Target, an antibiotic biosynthesis monooxygenase from Bacteroidota: MTSIVRIVRMRFSEDTINEFEAVFAKYADKISSQPGCSSVELVKDANDPFVRTTISRWDDEASLNNYRKSQLFGEVWPVTKKLFSSAPEAVSYISQLK

Starting design, an 89-residue minibinder: SRNFTEEEKQRKLRAIFLRLRRAALRVSPREIVRLYTREARRAGLSERDIFELSDLFVLKIVDFLEKKGASDRTVSRFKDAFESSFAPR

A model of the two together, with the target as the first chain:
């Protein structure tokens, strides 16, 4: 099995960033409780105050995909994407042993 | 463009899915995003409708692909392509 680090970089606006923070706060524990999820973290960009990135860790790609097909994701994603100021960027990395 | 009821939007979305599902077996996720967008415009859906319905469309596509034996990576690539292709204006 190969564990996954999922990074989603999202840009908001002055008008929407506080609403996103509230959305994340509402759902963070539920996402981190998904089968195969070991962590979910929200970070700020060091240079752009309107960028937020989630860093999440999953046992494998199947676990991440199961979340992304879940009812929970169907609640979180549509609300979140309405708040973007530009299209998001997302990437998965395979964790290495060191 | 017209205002459609939710039932009309769902019928249009299903028609687009049925038209494009086989292409998803042969062409890239990015091309399916383009084809979805084109077919949705041809069906009279607004840009807001296209944005909002894209989540449901990709779920139909990945469900079909999984039933055809697509790998987890292929499913991921389709979800990534749709989720990164639309933003509000």
């Amino acid at each position: 099995m190969t564990s996954i680090v999922r990074i989603v970089r999202m840009r908001f606006s002055e008008d929407t960033i506080n609403e996103f923070e509230a959305v994340f706060a509402k759902y963070a524990d539920k996402i981190s409780s998904q089968p195969g999820c070991s962590s979910v973290e929200l970070v700020k960009d060091a240079n752009d105050p309107f960028v937020r990135t989630t860093i999440s860790r999953w046992d494998d790609e199947a676990s991440l995909n199961n979340y992304r097909k879940s009812q929970l994701f169907g609640e979180v994603w549509p609300v979140t994407k309405k708040l973007f100021s530009s299209a998001p960027e997302a990437v998965s990395y395979i964790s290495q042993l060191k | 463009s017209r205002n459609f009821t939710e039932e009309e939007k769902q019928r249009k979305l299903r028609a687009i899915f049925l038209r494009l599902r086989r292409a998803a077996l042969r062409v890239s996720p990015r091309e399916i995003v383009r084809l979805y967008t084109r077919e949705a415009r041809r069906a009279g859906l607004s840009e807001r409708d296209i944005f909002e319905l894209s989540d449901l469309f990709v779920l139909k596509i990945v469900d079909f692909l999984e039933k055809k034996g697509a790998s987890d990576r292929t499913v991921s690539r389709f979800k990534d392509a749709f989720e990164s292709s639309f933003a509000p204006r």

The site is rich in charged side chains, with a few aromatics among them. Binder helix 3 meets target K81 through F51, S54 and D55, and target K69 through L59 and E66. Binder helix 4 runs past target E61 and N65, then presents D80 and E83 to the region around target R6, R68, F73 and W77. The loop after it rests on target K82, F84, S86 and A87. All structures and binding outcomes here are computed, and none is measured.

The first candidate alters the binder by E83I+S84L. Its predicted grip on the target is thereby greatly loosened. Binder E83 forms a salt bridge with target R68 and lies against F73 and W77, whereas isoleucine keeps only the W77 contact. Binder S84 grazes target A87 and P88, and leucine rests on E89 instead. The lost charge pair is a plausible cost, but the two mutations are not separated. The starting design remains the incumbent.

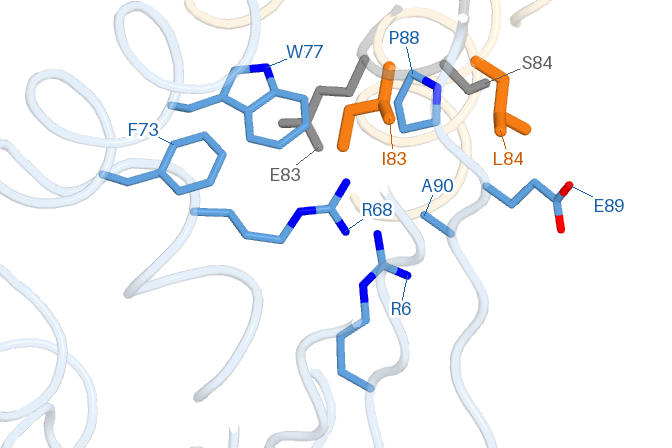
E83I+S84L near target R68, F73, W77 and E89, with old side chains gray, new ones orange and target residues blue. Here and below, any dashes link polar atoms that lie close in one sampled model; a bond that most other predictions lack is treated as absent in the text.

With R73F installed, the candidate is predicted to be an inferior binder. Arginine and phenylalanine at this helix 4 position both only brush target E61. Elsewhere, binder R77 comes close to target R6, and repulsion between these positive charges may contribute.

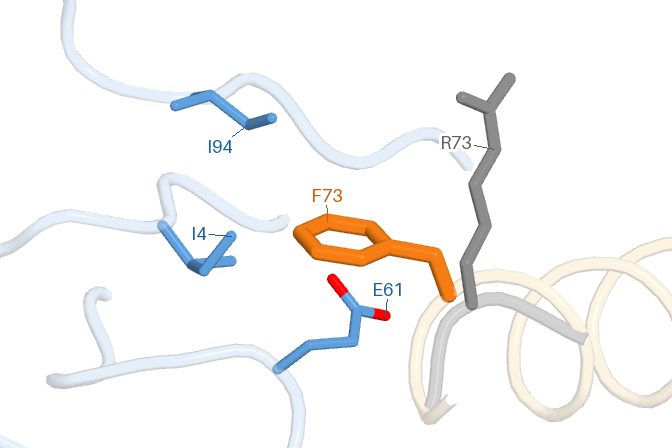
R73F with target I4, E61 and I94.

Entry — D72P+S84E, binder against the target: a large predicted regression from the incumbent. Binder D72 ordinarily sits against target E61 and A62, with a backbone hydrogen bond to N65. The candidate cannot be placed reliably, so its contacts are unknown. Proline may disturb helix 4, or the new glutamate may repel target E89.

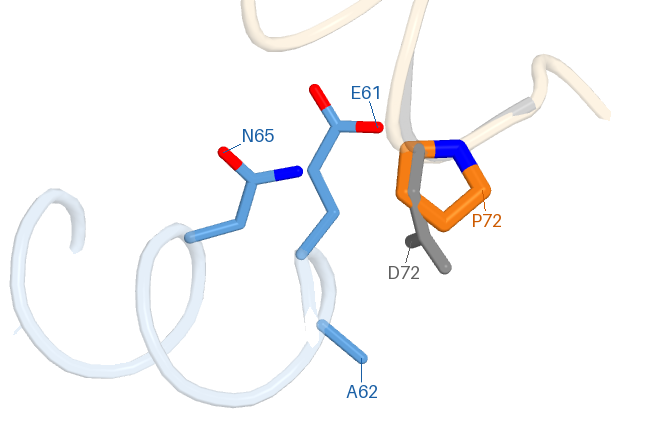
D72P laid onto the incumbent's pose, beside target E61, A62 and N65.

Once S54T is in the sequence, affinity is expected to be higher. Serine and threonine both hydrogen-bond to target K81 from helix 3, so the contacts do not explain the gain. The added methyl group might hold the hydroxyl in a useful orientation. S54T is carried forward in the new incumbent.

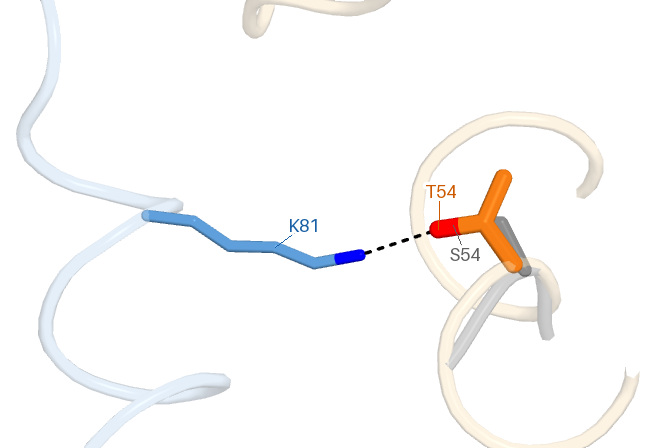
S54T beside target K81.

If A87G is tested, the prediction is that it comes out far behind the incumbent. Binder A87, in the loop after helix 4, nestles against target S86 and A87. With glycine, no dependable binding arrangement emerges. Removing the methyl group probably costs both a small packing surface and some backbone restraint.

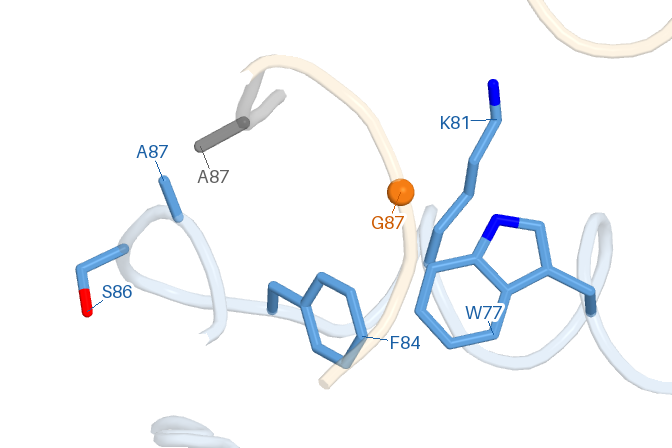
A87G laid onto the incumbent's pose, near target F84, S86 and A87.

The binder is altered by D55L+D72V, and its modelled grip is much weakened. The position of the binder on the target becomes uncertain. Leucine cannot reproduce the salt bridge from binder D55 to target K81, while valine puts a branched hydrophobe where binder D72 meets target E61, A62 and N65. Either mutation, or both, could be responsible.

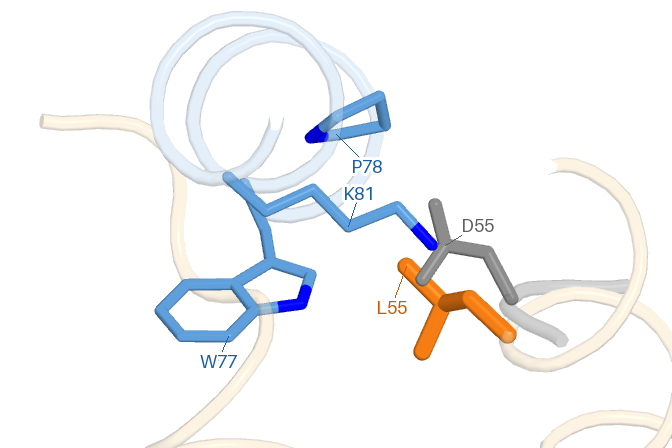
D55L laid onto the incumbent's pose, with target W77, P78 and K81.

With E83L installed, the candidate is expected to prove a far inferior binder. No trustworthy pose is found, and here the mutation at 83 stands alone. Leucine could in principle cover target F73 and W77 as glutamate does, but it cannot pair with target R68 or form side-chain hydrogen bonds. The position appears to need polarity despite its aromatic neighbours.

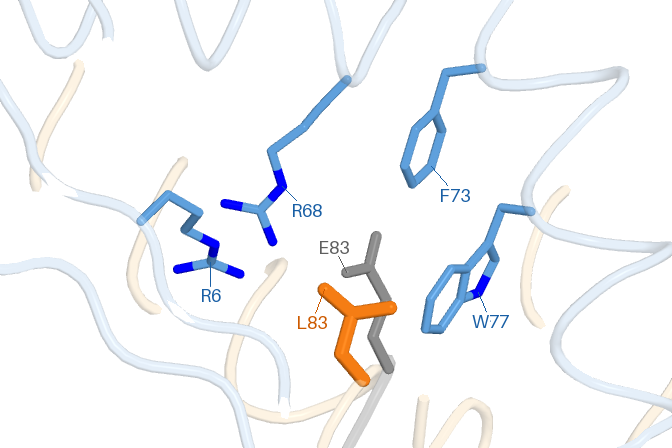
E83L laid onto the incumbent's pose, among target R6, R68, F73 and W77.

Entry — L59R: a computed regression from the incumbent. Binder L59 makes only glancing contact with target K69, and arginine finds no lasting partner. Binder E83 gains a salt bridge to target R6 but leaves F73, binder E66 stops packing against target K69, and binder K79 loses its hydrogen bond to the target R68 backbone. A positive charge near target K69 may unsettle this stretch.

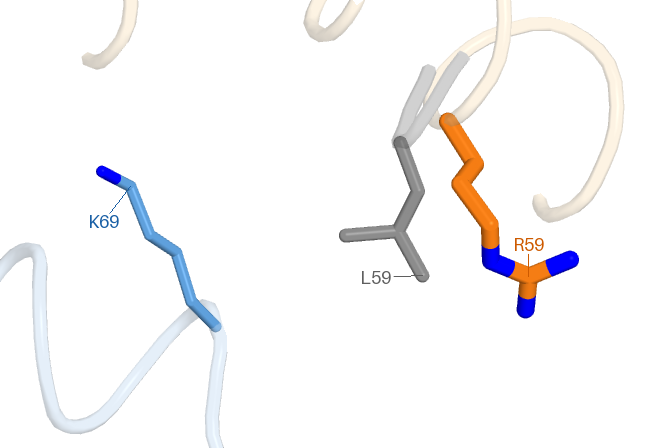
L59R beside target K69.

Once F51Y+S76G is in the sequence, predicted affinity is much lower. Tyrosine retains the hold of binder F51 on target K81 and adds a hydrogen bond to that residue's backbone, but gives up target K82. Glycine removes the hydrogen bonds from binder S76 to target E61 and N65. Binder K79 switches its hydrogen bond from the backbone of target R68 to that of N65, and packing is lost at target K69 and F73. A flexible glycine within helix 4 is a reasonable suspect, though it is not isolated.

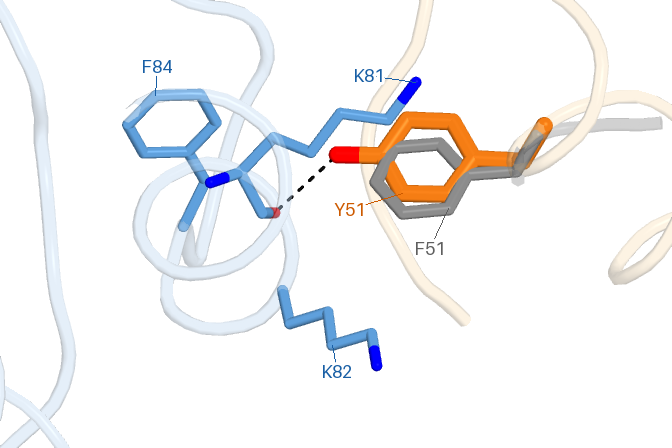
F51Y with target K81, K82 and F84.

If K79R is tested, it is expected to finish about level with the incumbent. Like lysine, arginine lies along target R68 and hydrogen-bonds to its backbone, but it also brings like charges close. Binder E66 and E83 lose their packing against target K69 and F73, respectively. With no net benefit, the binder keeps K79.

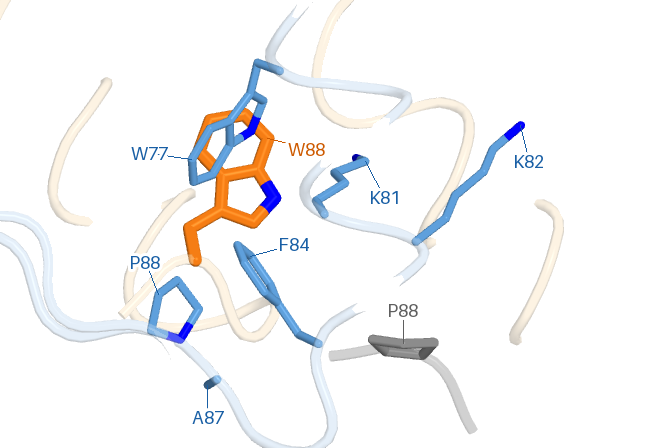
Correction of order: that candidate's context follows below.

The binder's comparison set also includes E66W+P88W, which is predicted to come out far behind the incumbent. Binder E66 forms a salt bridge with target K69, and binder P88 fits against target K82 and F84. With two tryptophans, no settled pose remains.

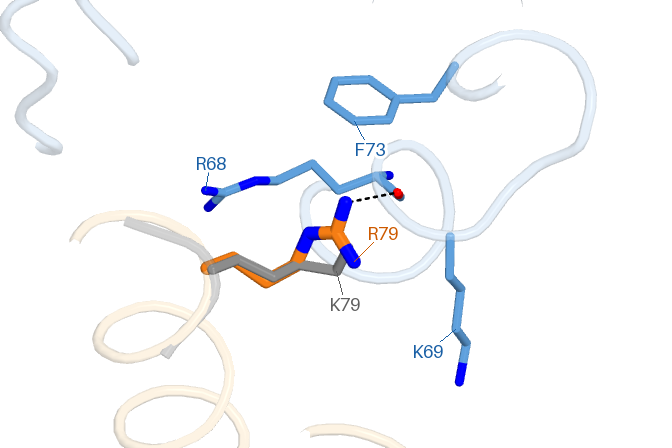
K79R with target R68, K69 and F73.

With E83Y installed, the candidate is modelled as a much poorer binder, and it has no reliable placement. An aromatic ring might seem a natural partner for target F73 and W77, but it sacrifices the salt bridge to target R68. Tyrosine's hydroxyl does not compensate, perhaps because the ring is too bulky to position it.

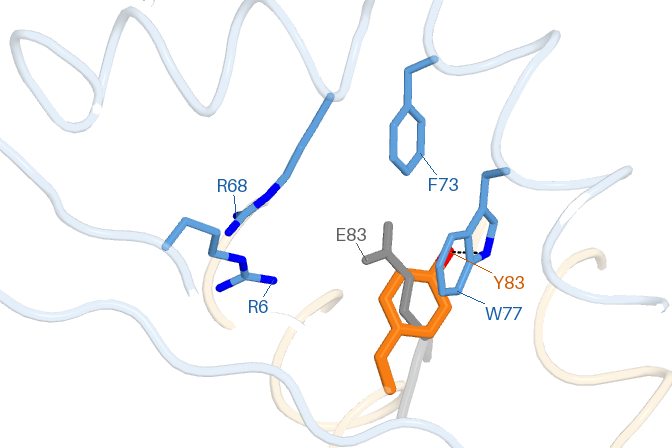
E83Y among target R6, R68, F73 and W77.

Entry — L56K+S84T, binder against the target: a predicted improvement on the incumbent. Binder position 56, in helix 3, has no persistent target contact before or after. At 84, a serine that skims the surface becomes a threonine seated against target P88, E89 and A90. That packing is the visible explanation, although an indirect contribution from L56K cannot be excluded. Both mutations join S54T in the incumbent.

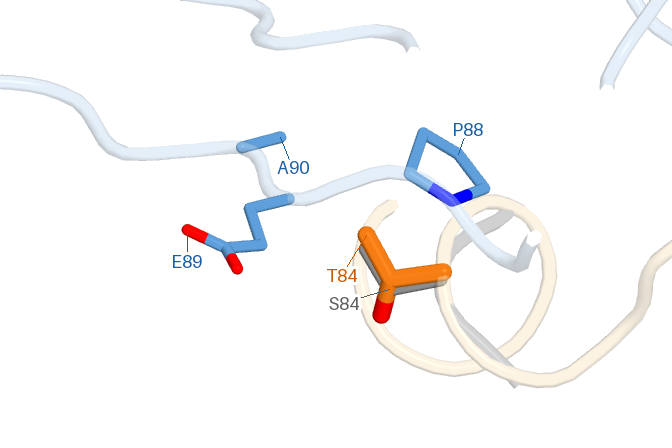
S84T with target P88, E89 and A90.

Once D80W is in the sequence, computed affinity is far lower. Binder D80 forms salt bridges with both target R6 and R68, and the candidate yields no credible complex. A large neutral ring is probably a poor substitute for a compact acid between these arginines.

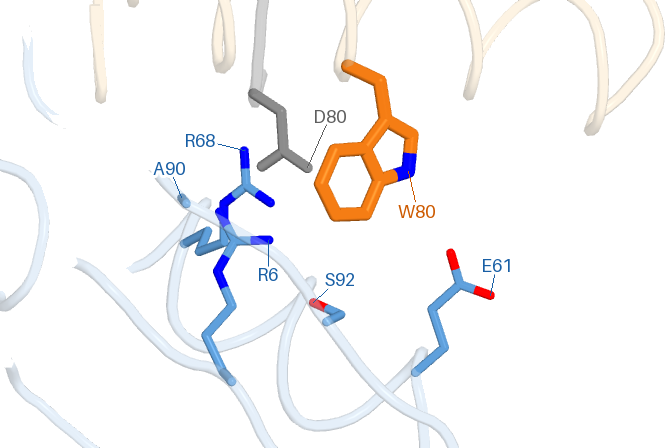
D80W with target R6, E61, R68, A90 and S92.

If D55M+K79E is tested, it is predicted to fall far behind the incumbent. Binder E79 makes a salt bridge with target R68, while M55 leaves target K81 for F73 and G74. The pose shifts: binder F51 and T54 lose their hydrogen bonds to target K81, and binder R48 approaches the like-charged target K82. New links, including one from binder F82 to target K81, apparently fail to repay this disruption. Neither mutation can be blamed alone.

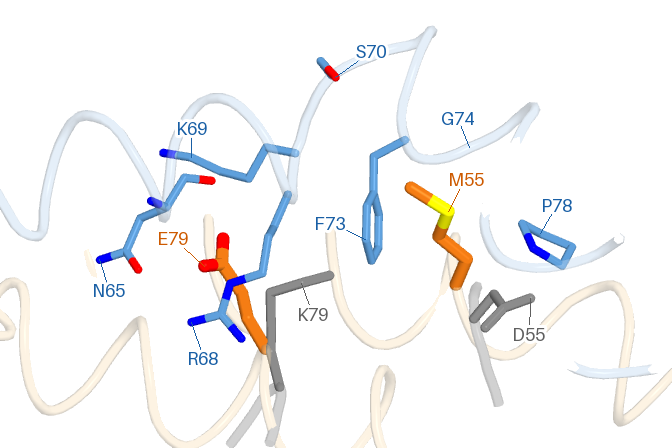
D55M+K79E with target N65, R68, F73 and G74.

The binder is altered by D80E. Its predicted hold is thereby sharply loosened. Glutamate keeps the salt bridge to target R6 and loses the one to R68. New bonds join binder D72 to target K69 and binder S76 to target R68, but binder F51 loses its hydrogen bond to target K81 and binder E66 its salt bridge to target K69. Since the charge is unchanged, side-chain length seems to be what matters.

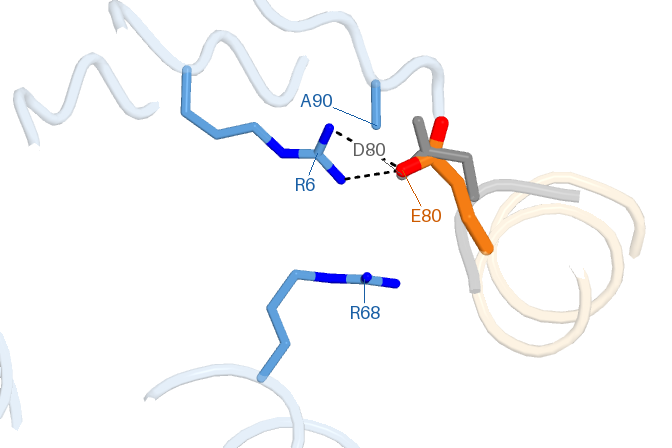
D80E with target R6, R68 and A90.

With K79F installed, the candidate is predicted to be a superior binder. Phenylalanine gives up the hydrogen bond to the target R68 backbone and lies against both R68 and K69. Binder V75 now meets target N65, binder S76 moves a hydrogen bond from target N65 to R68, and binder E83 adds a salt bridge to target R6. The ring plausibly covers the hydrocarbon stems of the basic residues without adding positive charge. K79F enters the incumbent.

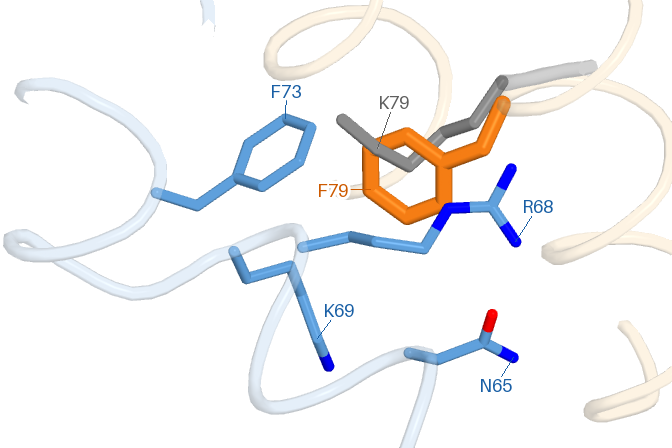
K79F with target N65, R68, K69 and F73.

Entry — F79Q+T84K: a large modelled regression from the incumbent. Glutamine keeps contact with target R68 but not K69, and lysine keeps target A90 but not P88 or E89. Binder V62 picks up some contact with target K69. Thinner packing at both mutated positions may explain the result, with the share of each unknown.

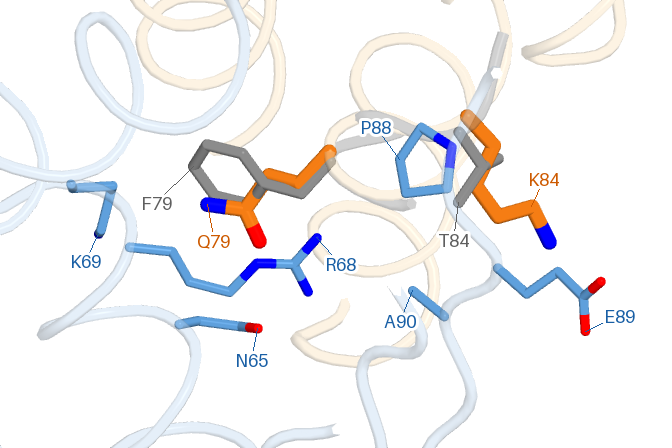
F79Q+T84K with target R68, K69, P88, E89 and A90.

Once E83N is in the sequence, expected affinity is essentially unchanged. Asparagine loses the salt bridges to target R6 and R68, yet stays against W77 and hydrogen-bonds to it. Binder T84 slips off target A90. In this background, a small polar side chain can apparently stand in for the acid, so charge alone may not explain the earlier losses at 83. The incumbent retains E83.

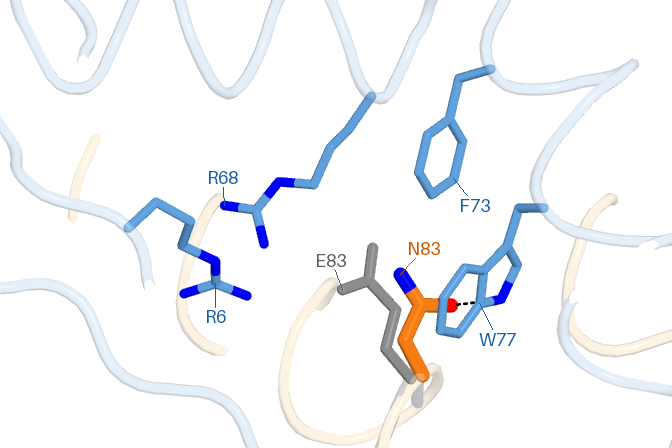
E83N among target R6, R68, F73 and W77.

The best design overall carries S54T+L56K+K79F+S84T: SRNFTEEEKQRKLRAIFLRLRRAALRVSPREIVRLYTREARRAGLSERDIFELTDKFVLKIVDFLEKKGASDRTVSRFFDAFETSFAPR

It is predicted to bind far better than the starting design, and its interface is modelled with confidence.

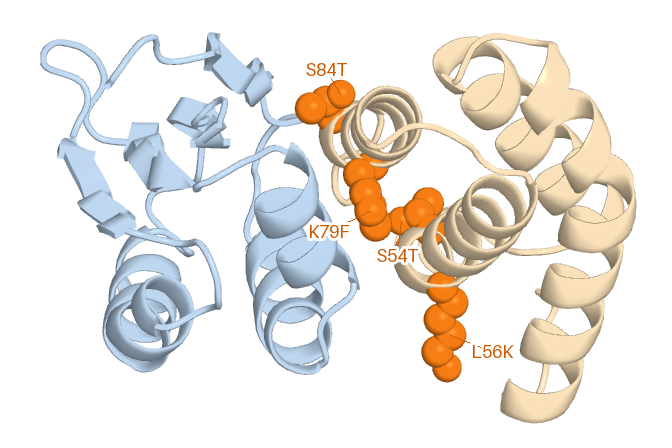
The whole final complex, with the target pale blue, the binder pale orange and side chains that differ from the start as orange spheres.

The predictions favor a binder that meets this target's basic residues with well-placed acids and packs closely around them. On binder helix 4, that means aspartate at 80, pairing with target R6 and R68, and a polar residue at 83 beside target W77, either glutamate or, in the final background, asparagine. Phenylalanine is preferred at 79, across target R68 and K69. Threonine at 84 fits target P88, E89 and A90, though its benefit is seen only together with L56K. Binder D72, R73, V75 and S76 cover the patch around target E61 and N65.

On binder helix 3, the favored arrangement gathers F51, T54 and D55 around target K81, with L59 and E66 at target K69. In the binder's end loop, compact A87 and P88 supply further packing. Support for keeping binder positions 51, 55, 66, 72, 76 and 88 comes from their contacts and from paired mutations only.

The predictions argue against a longer or bulkier residue at binder position 80, a hydrophobic or aromatic one at 83, glycine at 87, arginine at 59 and phenylalanine at 73. Added hydrophobic surface appears most useful where it leaves the interface's salt bridges intact.